# Side-chain requirements of a minibinder against sporulation protein YqfC

The surface that the binder covered on sporulation protein YqfC, from Eubacteriales, had two parts. One was a helical segment near the amino terminus, where leucine and methionine lay among lysines. The other was a group of strands and adjoining loops that presented tyrosines alongside aliphatic and acidic side chains. Variants of a 92-residue minibinder were ranked against this surface, each made from and compared with the best design so far. All structures and outcomes were computed predictions, and none was tested experimentally.

Target sequence: MGQSLKKKMAEVSELPKDVVMGMPVLTMTGQQELCIENYRGMIEYTDSVVRIQTKAGLIKVTGKSLQVAYYTNDEMMIRGQITGIEYQH

Starting binder sequence: SLPESERPVIIRDKDGDYYLVTRAEYDELVREGFDIEIISEAEARRLGIIILRDKYGNPNAIIYRKDNHKYIVQPPGASSPAQKQFLPNSLQ

Co-folded model of the target and the binder:
Amino acid sequence: MGQSLKKKMAEVSELPKDVVMGMPVLTMTGQQELCIENYRGMIEYTDSVVRIQTKAGLIKVTGKSLQVAYYTNDEMMIRGQITGIEYQH
Amino acid sequence: SLPESERPVIIRDKDGDYYLVTRAEYDELVREGFDIEIISEAEARRLGIIILRDKYGNPNAIIYRKDNHKYIVQPPGASSPAQKQFLPNSLQ
Repeated sequence: MGQSLKKKMAEVSELPKDVVMGMPVLTMTGQQELCIENYRGMIEYTDSVVRIQTKAGLIKVTGKSLQVAYYTNDEMMIRGQITGIEYQH
Repeated sequence: SLPESERPVIIRDKDGDYYLVTRAEYDELVREGFDIEIISEAEARRLGIIILRDKYGNPNAIIYRKDNHKYIVQPPGASSPAQKQFLPNSLQ
């Protein structure tokens, strides 16, 4: 009688860790590239909206043809035609 | 450039949930008796799974849909001291 894979994976991978996290750092190049550092996670990803959780709040990135070009433990890169960046709430 | 045992693979369990693990972790799970299969990146894309990659092109997270929920899954045991977790779709 083994445990389910879902339970096993939740025990080893998805618990928050008590680590020091800096404030989000956003670096925009022109209107086509946005690098976000020190994010907690991404909660929405479409070609027109990317929503990112950070220590400072929820960031909404809006635009056209948005794509997450890379997504690492430390930073993500959003490319496309970026038309707006705002904190929500 | 990654040894095969460290190469990321997408797996699916019998309940239709997806995970991102190394080949070595997959082999261990099979040895433990889990009913899982490797899904190629091409098949994952045909299934609508989004593969997020690091700067070297290696899969580092996946996004999939099940039962009107959206899941993002990262490999277990992140190597950075500042770990990031994607919250379940229940917040959307």

In the starting design, binder Asp13, Tyr19, Leu29 and Phe34 gathered around Leu5 of the target helix, and binder Glu32 formed a salt bridge with target Lys8. On the strands, binder Leu52, Ala61 and Gln74 lay against target Tyr71, whose backbone was hydrogen bonded to binder Arg53 and Asn60. Binder Lys55 paired with target Glu75, and binder Phe86 rested on target Met42 and Ile43.

1. Mutating proline 81 to phenylalanine and lysine 84 to valine was predicted to be neutral. Both positions lay in the binder's long carboxy-terminal loop, where Pro81 had no persistent partner and Lys84 only grazed target Arg40. The binder shifted, but neither hydrophobic replacement settled on the target, which may explain the lack of change. The starting design was retained.

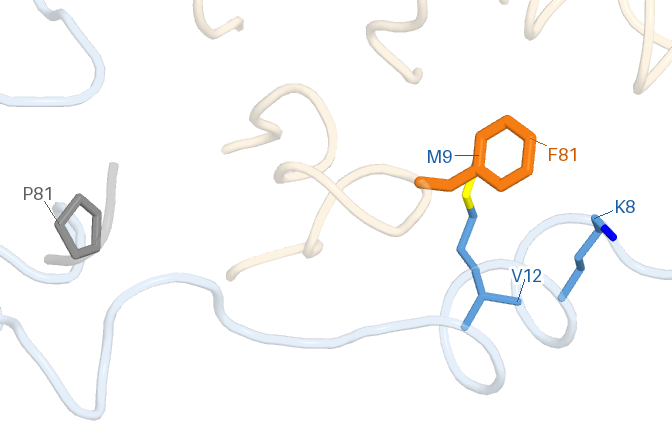
Proline 81 to phenylalanine, with the old binder overlaid on the new pose, the old side chain in gray, the new in orange, and target Lys8, Met9 and Val12 in blue. Only one of the repeated predictions is pictured each time, with dashes for its possible hydrogen bonds; the text counts only contacts that most of the models share.

2. The design with leucine 52 to valine and asparagine 60 to leucine scored far below the start. Leu52, in the fourth strand, had spanned target Tyr45, Val68 and Tyr71, while Asn60, in the fifth, had bonded to the Tyr71 backbone. The variant could not be placed with confidence. Valine has a shorter reach and a leucine side chain cannot form hydrogen bonds, so either mutation could have been responsible.

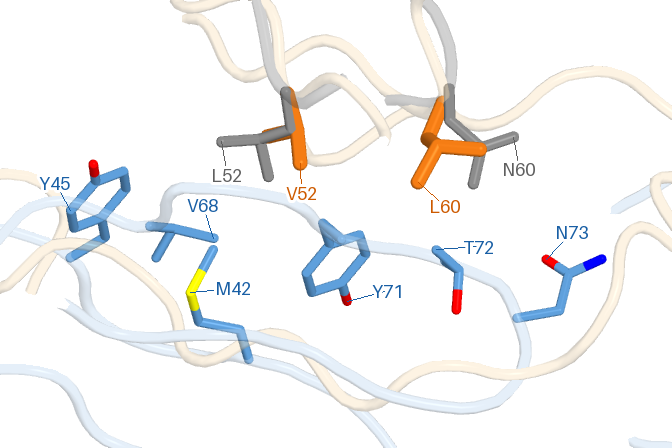
Leucine 52 to valine and asparagine 60 to leucine, overlaid on the earlier pose near target Tyr45, Val68, Tyr71 and Asn73.

3. Alanine 82 to tyrosine, with leucine 87 to phenylalanine, gave a large predicted gain. In the terminal loop, Ala82 had only brushed target Val19 and Asn73, and Leu87 had lacked a stable contact. In the shifted complex, Tyr82 lay against target Glu14 and Phe87 covered Met9, Ala10 and Ser13 of the target helix. Binder Asn60 also gained a hydrogen bond to target Asn73, and binder Gln74 one to the backbone of target Met42. The rings probably buried more surface, although their separate contributions were unresolved. Both mutations were carried forward.

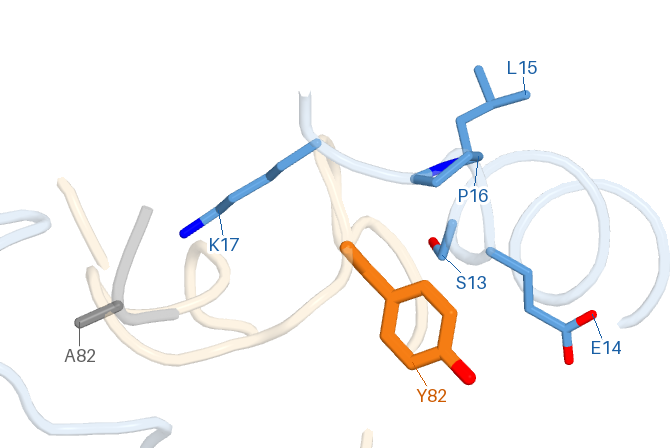
Alanine 82 to tyrosine beside target Ser13 to Lys17, with the old binder overlaid on the new pose.

4. Changing phenylalanine 86 to proline and phenylalanine 87 to leucine was predicted to be strongly deleterious. The backbone of Phe86 had bonded to target Ser13, and Phe87 had covered the helix; neither replacement held a contact. The binder moved, and its Gln74 left target Gly41 and the Met42 backbone. Removing the ring at position 87 was a plausible cause, but this pair did not separate it from the proline.

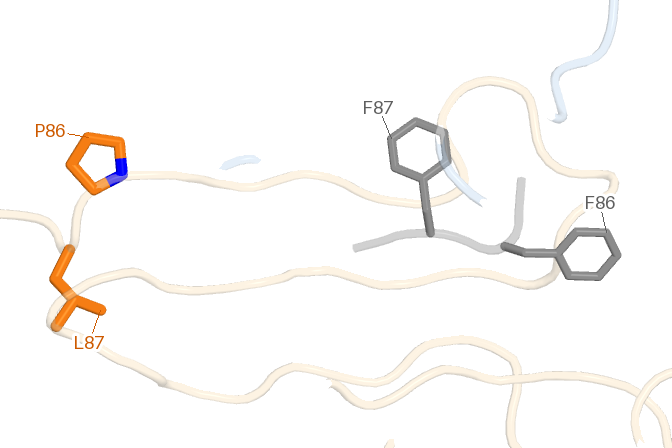
Phenylalanine 86 to proline and phenylalanine 87 to leucine, with the old binder overlaid on the new pose and no target residue within drawing range.

5. Alanine 61 to isoleucine and alanine 78 to lysine produced a large predicted loss. Ala61, in the fifth strand, had sat against target Tyr71. Ala78, in the loop, had nestled against target Met21 and Asp74, its backbone bonded to Lys17, Met21, Tyr39 and Asn73. No reliable arrangement emerged for the variant, suggesting that at least one site lacked room for a larger side chain.

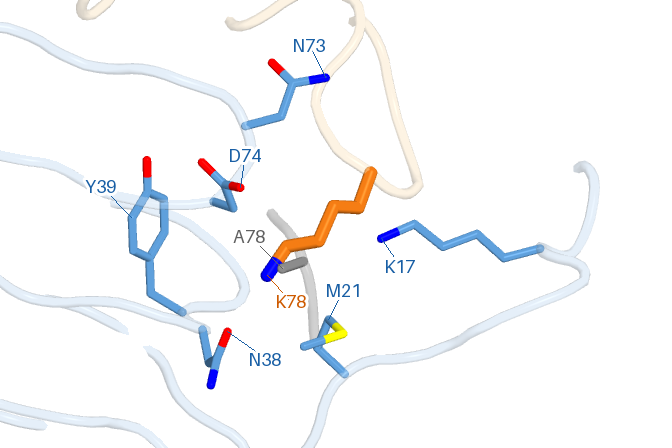
Alanine 78 to lysine, overlaid on the earlier pose among target Lys17, Met21, Tyr39, Asn73 and Asp74.

6. With glutamine 74 to leucine and lysine 84 to serine, the design scored far below design 3. The loop residue Gln74 had contacted target Gly41, Met42 and Tyr71, hydrogen bonding to the last two, whereas Leu74 scarcely reached Tyr71 in the shifted complex. Ser84 lost the faint contacts of Lys84 with target Val12, Ser13 and Glu14. The missing polar group at position 74 seemed the likelier cause.

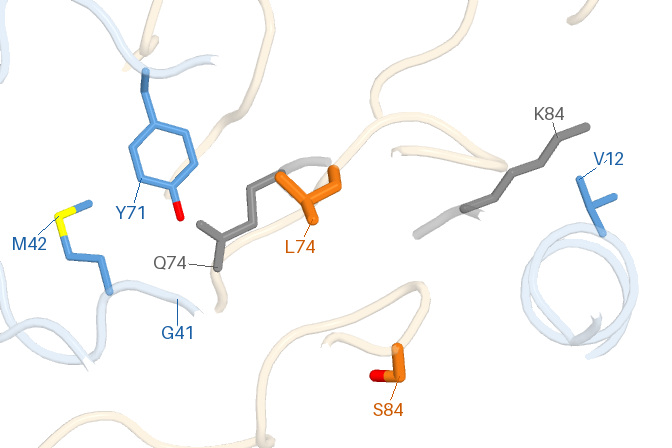
Glutamine 74 to leucine and lysine 84 to serine, with target Val12, Gly41, Met42 and Tyr71.

7. Aspartate 13 to serine, combined with proline 81 to leucine, was predicted to be strongly deleterious. In the first strand, the shorter Ser13 retained little of the contact between Asp13 and target Leu5. Pro81 had shared a backbone hydrogen bond with target Lys17, but Leu81 only skimmed Pro16, Val19 and Met21. The binder moved, and its Tyr19 lost a bond to the backbone of target Lys6, so both regions may have contributed.

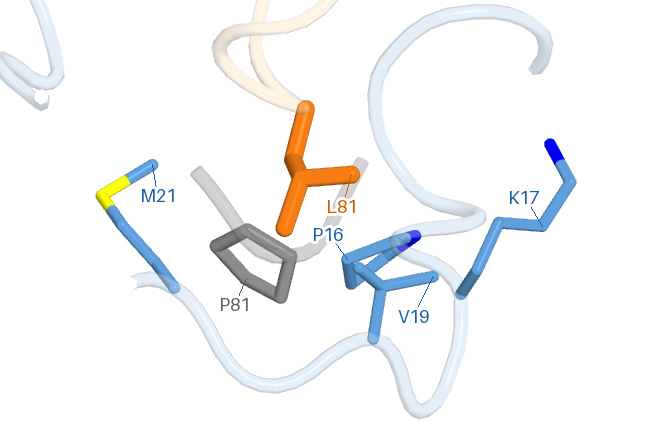
Proline 81 to leucine near target Pro16, Lys17, Val19 and Met21, with the old binder overlaid on the new pose.

8. Isoleucine 72 to methionine and proline 81 to serine brought a predicted loss. In the sixth strand, Met72 kept the contact with target Met42 and added Tyr71, but Ser81 lost the backbone bond to target Lys17. As the binder shifted, its Asn60 and Gln74 also gave up hydrogen bonds. Proline restricts the backbone and may have helped to hold this arrangement of the loop.

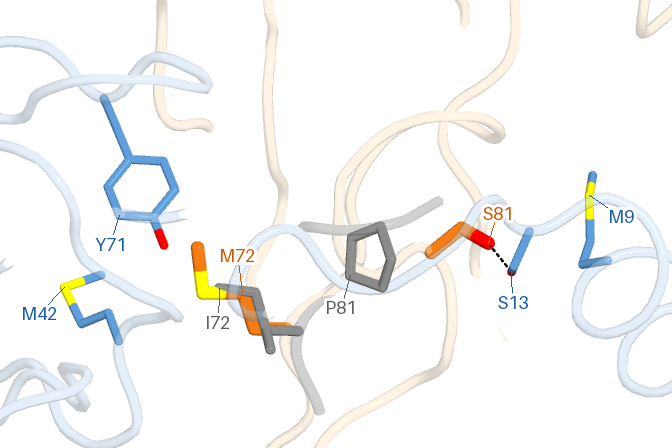
Isoleucine 72 to methionine and proline 81 to serine, with target Met9, Ser13, Met42 and Tyr71 and the old binder overlaid on the new pose.

9. The design carrying arginine 53 to lysine and alanine 78 to glycine scored below the best design so far. Lys53, in the fourth strand, preserved the backbone bond to target Tyr71. Gly78, however, exchanged the network around Ala78 for a backbone bond to target Glu14, and the binder was displaced. Glycine's flexibility and lack of a methyl group offered the more likely explanation.

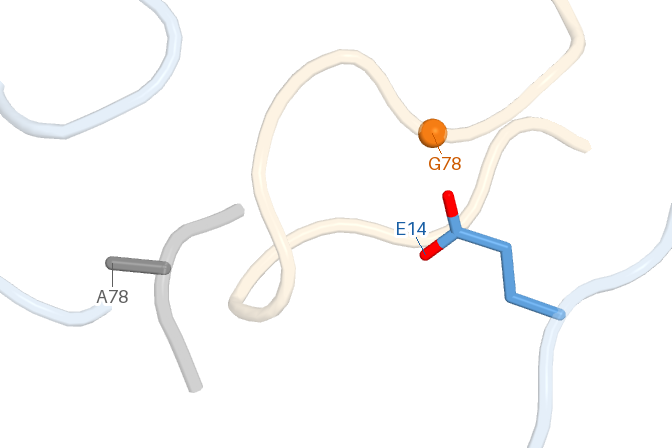
Alanine 78 to glycine beside target Glu14, with the old binder overlaid on the new pose.

10. Leucine 52 to glutamine and glutamine 83 to leucine led to a large predicted loss. Leu52 had leaned on target Tyr71, while Gln83, in the loop, had run along target Leu15, Pro16 and Lys17 with a backbone bond to Leu15. The variant's placement was uncertain. A polar amide may have suited the hydrophobic site at position 52 poorly, though an effect of Leu83 could not be excluded.

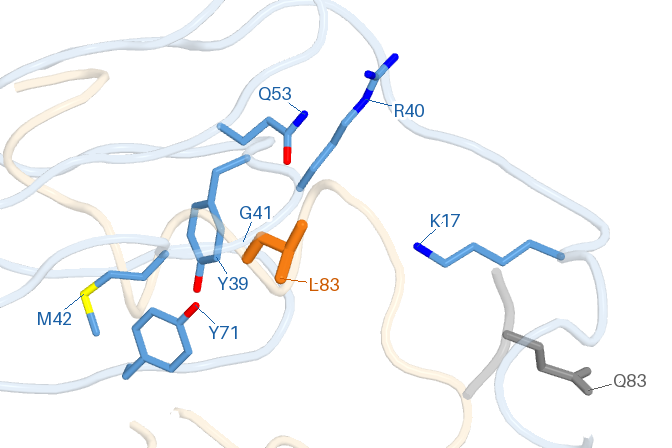
Glutamine 83 to leucine, overlaid on the earlier pose with target Lys17, Tyr39, Arg40, Met42, Gln53 and Tyr71.

11. Mutating phenylalanine 86 to isoleucine and leucine 91 to histidine was predicted to be deleterious. Ile86 lost the backbone bond to target Ser13, and His91, near the binder's end, lost the packing of Leu91 against target Ile43 and Glu44. In the rearranged complex, binder Phe87 reached target Ile43. The more polar histidine was perhaps a poor match for that aliphatic side chain.

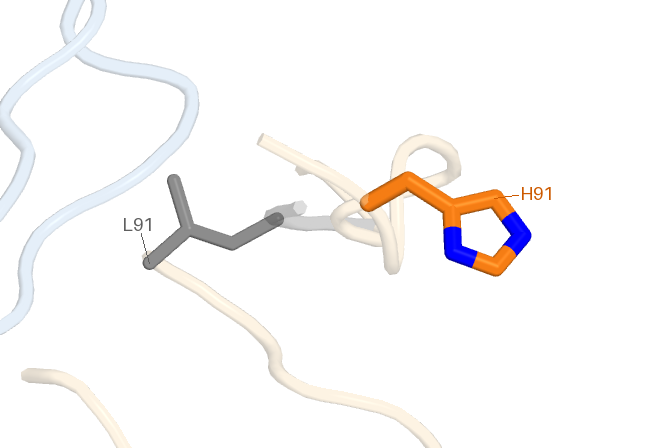
Leucine 91 to histidine, with the old binder overlaid on the new pose and no target residue within drawing range.

12. Glutamate 32 to serine, with tyrosine 82 to arginine, scored far below design 3. In the binder's first helix, the salt bridge from Glu32 to target Lys8 gave way to a backbone bond from Ser32 to target Gln3. The binder shifted, and Arg82 met target Asn73, whereas Tyr82 had lain on Glu14. Both mutations made the binder more positive, which may have been unfavorable beside the lysine-rich target helix.

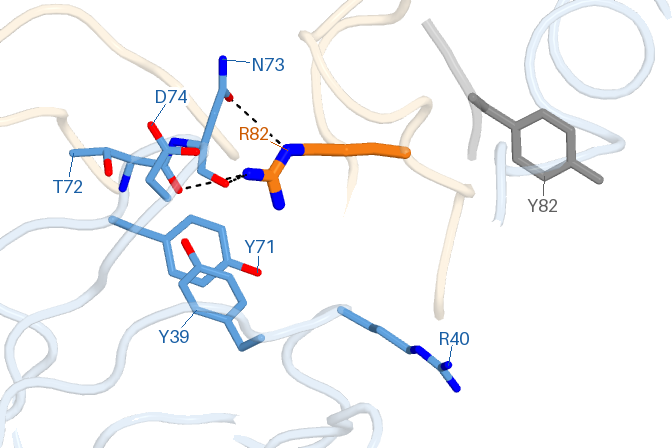
Tyrosine 82 to arginine near target Tyr39, Arg40, Tyr71 and Asn73, with the old binder overlaid on the new pose.

13. Glutamine 74 to histidine and phenylalanine 86 to proline were together predicted to be strongly beneficial. His74 gave up target Gly41 and Met42 but kept both packing and a hydrogen bond with Tyr71, as a polar ring can. Pro86 lay against target Met9 and Ser13, replacing a backbone bond to Ser13. Some loop contacts disappeared, including that of binder Gly77 with target Lys17, while binder Lys84 gained target Tyr39 and a bond to the Asn73 backbone. The same proline had accompanied a loss in design 4, so its value may have depended on Phe87 or His74, or the gain may have come from histidine. Both mutations were carried forward.

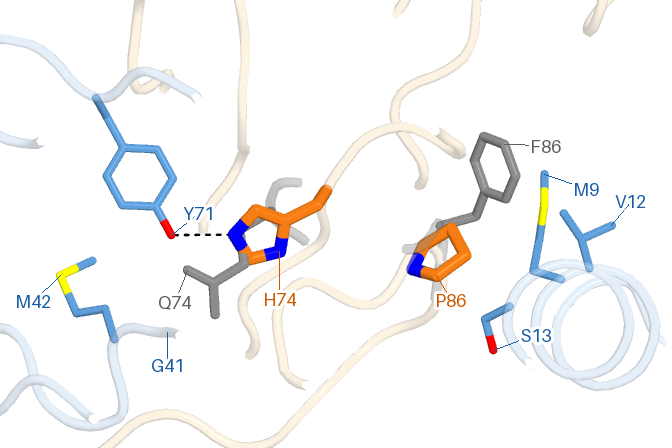
Glutamine 74 to histidine and phenylalanine 86 to proline, with target Met9, Val12, Ser13, Gly41, Met42 and Tyr71.

14. Tyrosine 82 to methionine and lysine 84 to proline gave a predicted loss relative to design 13. Tyr82 had by then only grazed target Val19, and Met82 reached Met9 and Ser13. However, binder Pro86 lost those same partners as the complex shifted, and Pro84 kept none of the contacts of Lys84 with target Tyr39, Arg40 and Asn73. The new packing apparently did not compensate.

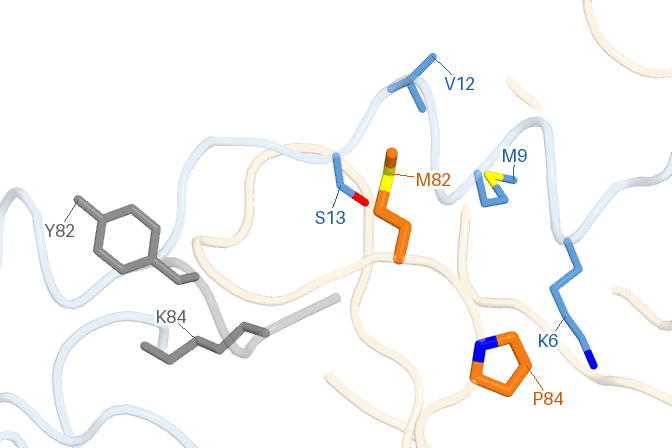
Tyrosine 82 to methionine and lysine 84 to proline, with target Lys6, Met9, Val12 and Ser13 and the old binder overlaid on the new pose.

15. The design with phenylalanine 34 to tryptophan and leucine 91 to valine scored far below the best design so far. In its loop, Trp34 kept target Ser4, Leu5 and Lys8 and added Gln3. The shorter Val91 retained target Ile43 but lost Met42 and Glu44. Reduced reach or an awkward fit of the larger ring may have mattered, but these modest contact changes did not explain the size of the loss.

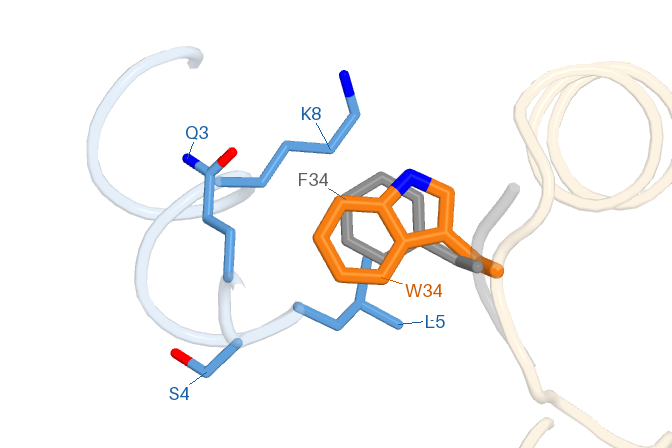
Phenylalanine 34 to tryptophan beside target Gln3, Ser4, Leu5 and Lys8.

16. Changing histidine 74 to methionine and phenylalanine 87 to serine was predicted to be strongly deleterious. Met74 still lay against target Tyr71, but without the hydrogen bond. Ser87 left target Met9 and Ala10 for a glancing contact with Arg40, and binder Pro86 also came off the helix. The result echoed designs 4 and 6, suggesting roles for both a ring at position 87 and a polar group at position 74.

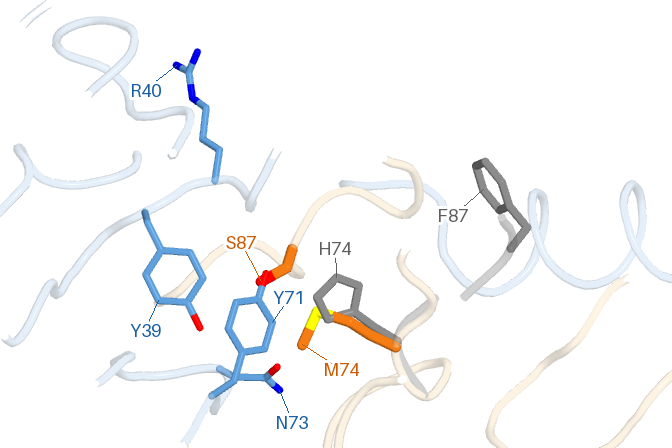
Histidine 74 to methionine and phenylalanine 87 to serine, with target Tyr39, Arg40, Tyr71 and Asn73 and the old binder overlaid on the new pose.

17. Leucine 52 to lysine and arginine 53 to methionine resulted in a large predicted loss. Leu52 had contacted target Val68 and Tyr71, next to the backbone bond between Arg53 and Tyr71. As with the other replacements of Leu52, no dependable complex was obtained. Since methionine can make the same backbone bond, placing a charge on the hydrophobic patch was the more probable cause.

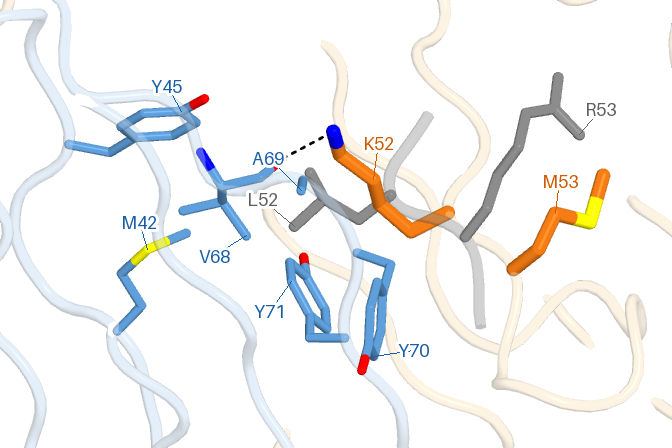
Leucine 52 to lysine and arginine 53 to methionine, with target Met42, Tyr45, Val68, Tyr70 and Tyr71.

18. With aspartate 54 to serine and glutamine 85 to leucine, both in loops, the design scored far below design 13. Asp54 had made only marginal contact with target Tyr70, Tyr71 and Thr72, and Gln85 had hydrogen bonded to target Ser13. The variant could not be positioned reliably. Leucine lacks the amide for such a bond, although the contacts alone hardly accounted for so large an effect.

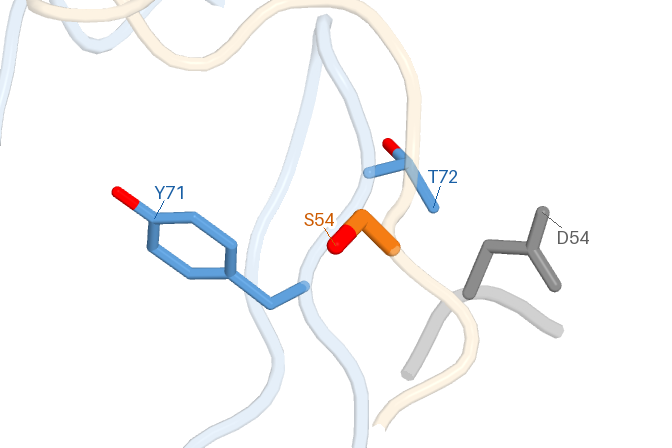
Aspartate 54 to serine, overlaid on the earlier pose beside target Tyr71 and Thr72.

19. Phenylalanine 34 to leucine and phenylalanine 87 to asparagine were predicted to be strongly deleterious. Leu34 kept target Ser4 and Leu5 but no longer reached Lys8, and Asn87 lost target Met9 and Ala10. Target Lys6 parted from binder Tyr19 and formed salt bridges with binder Asp13, Asp15 and Asp17. These charge pairs appeared unable to replace aromatic packing on the helix.

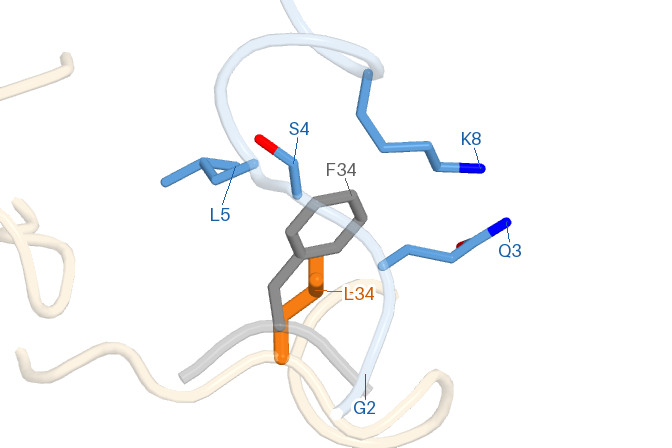
Phenylalanine 34 to leucine beside target Gly2, Gln3, Ser4, Leu5 and Lys8.

Design 13 was the best overall and scored far above the start, with a confidently predicted interface. It carried alanine 82 to tyrosine, leucine 87 to phenylalanine, glutamine 74 to histidine and phenylalanine 86 to proline.

Final binder sequence: SLPESERPVIIRDKDGDYYLVTRAEYDELVREGFDIEIISEAEARRLGIIILRDKYGNPNAIIYRKDNHKYIVHPPGASSPYQKQPFPNSLQ

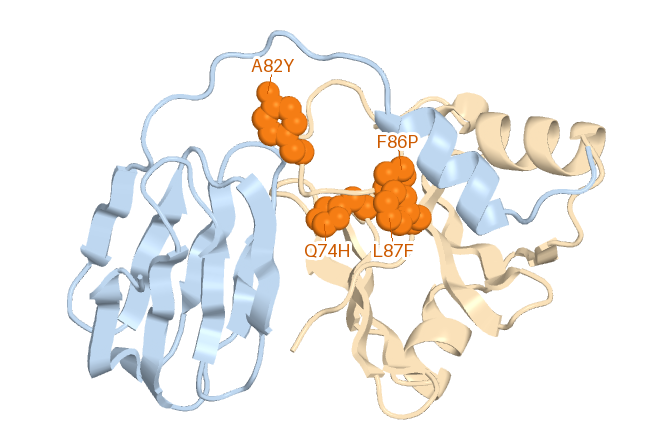
The whole final complex, with the target in pale blue, the binder in pale orange and the side chains that differ from the start as orange spheres.

Because mutations came in pairs, the preferences at single positions remained inferences. On the target helix, the predictions favored phenylalanine at binder position 34, against Leu5 and Lys8, and at position 87, against Met9 and Ala10, with proline at 86 in the company of Phe87 and His74. They also favored keeping binder Asp13 beside target Leu5, an acid at 32 opposite Lys8, and glutamine at 85 for Ser13.

On the target strands, the predicted interface centered on Tyr71. The favored binder surrounded it with leucine at 52, a backbone hydrogen bond from 53, an amide at 60, a small side chain at 61 and a hydrogen-bonding residue at 74, histidine in the best design. Further out, binder Lys84 reached target Tyr39 and Asn73, and binder Leu91 covered target Met42 to Glu44. The predictions disfavored designs with shorter, polar or charged residues at 52, added bulk at 61 and 78, nonpolar side chains at 74, or no aromatic ring at 87, even when new contacts appeared elsewhere.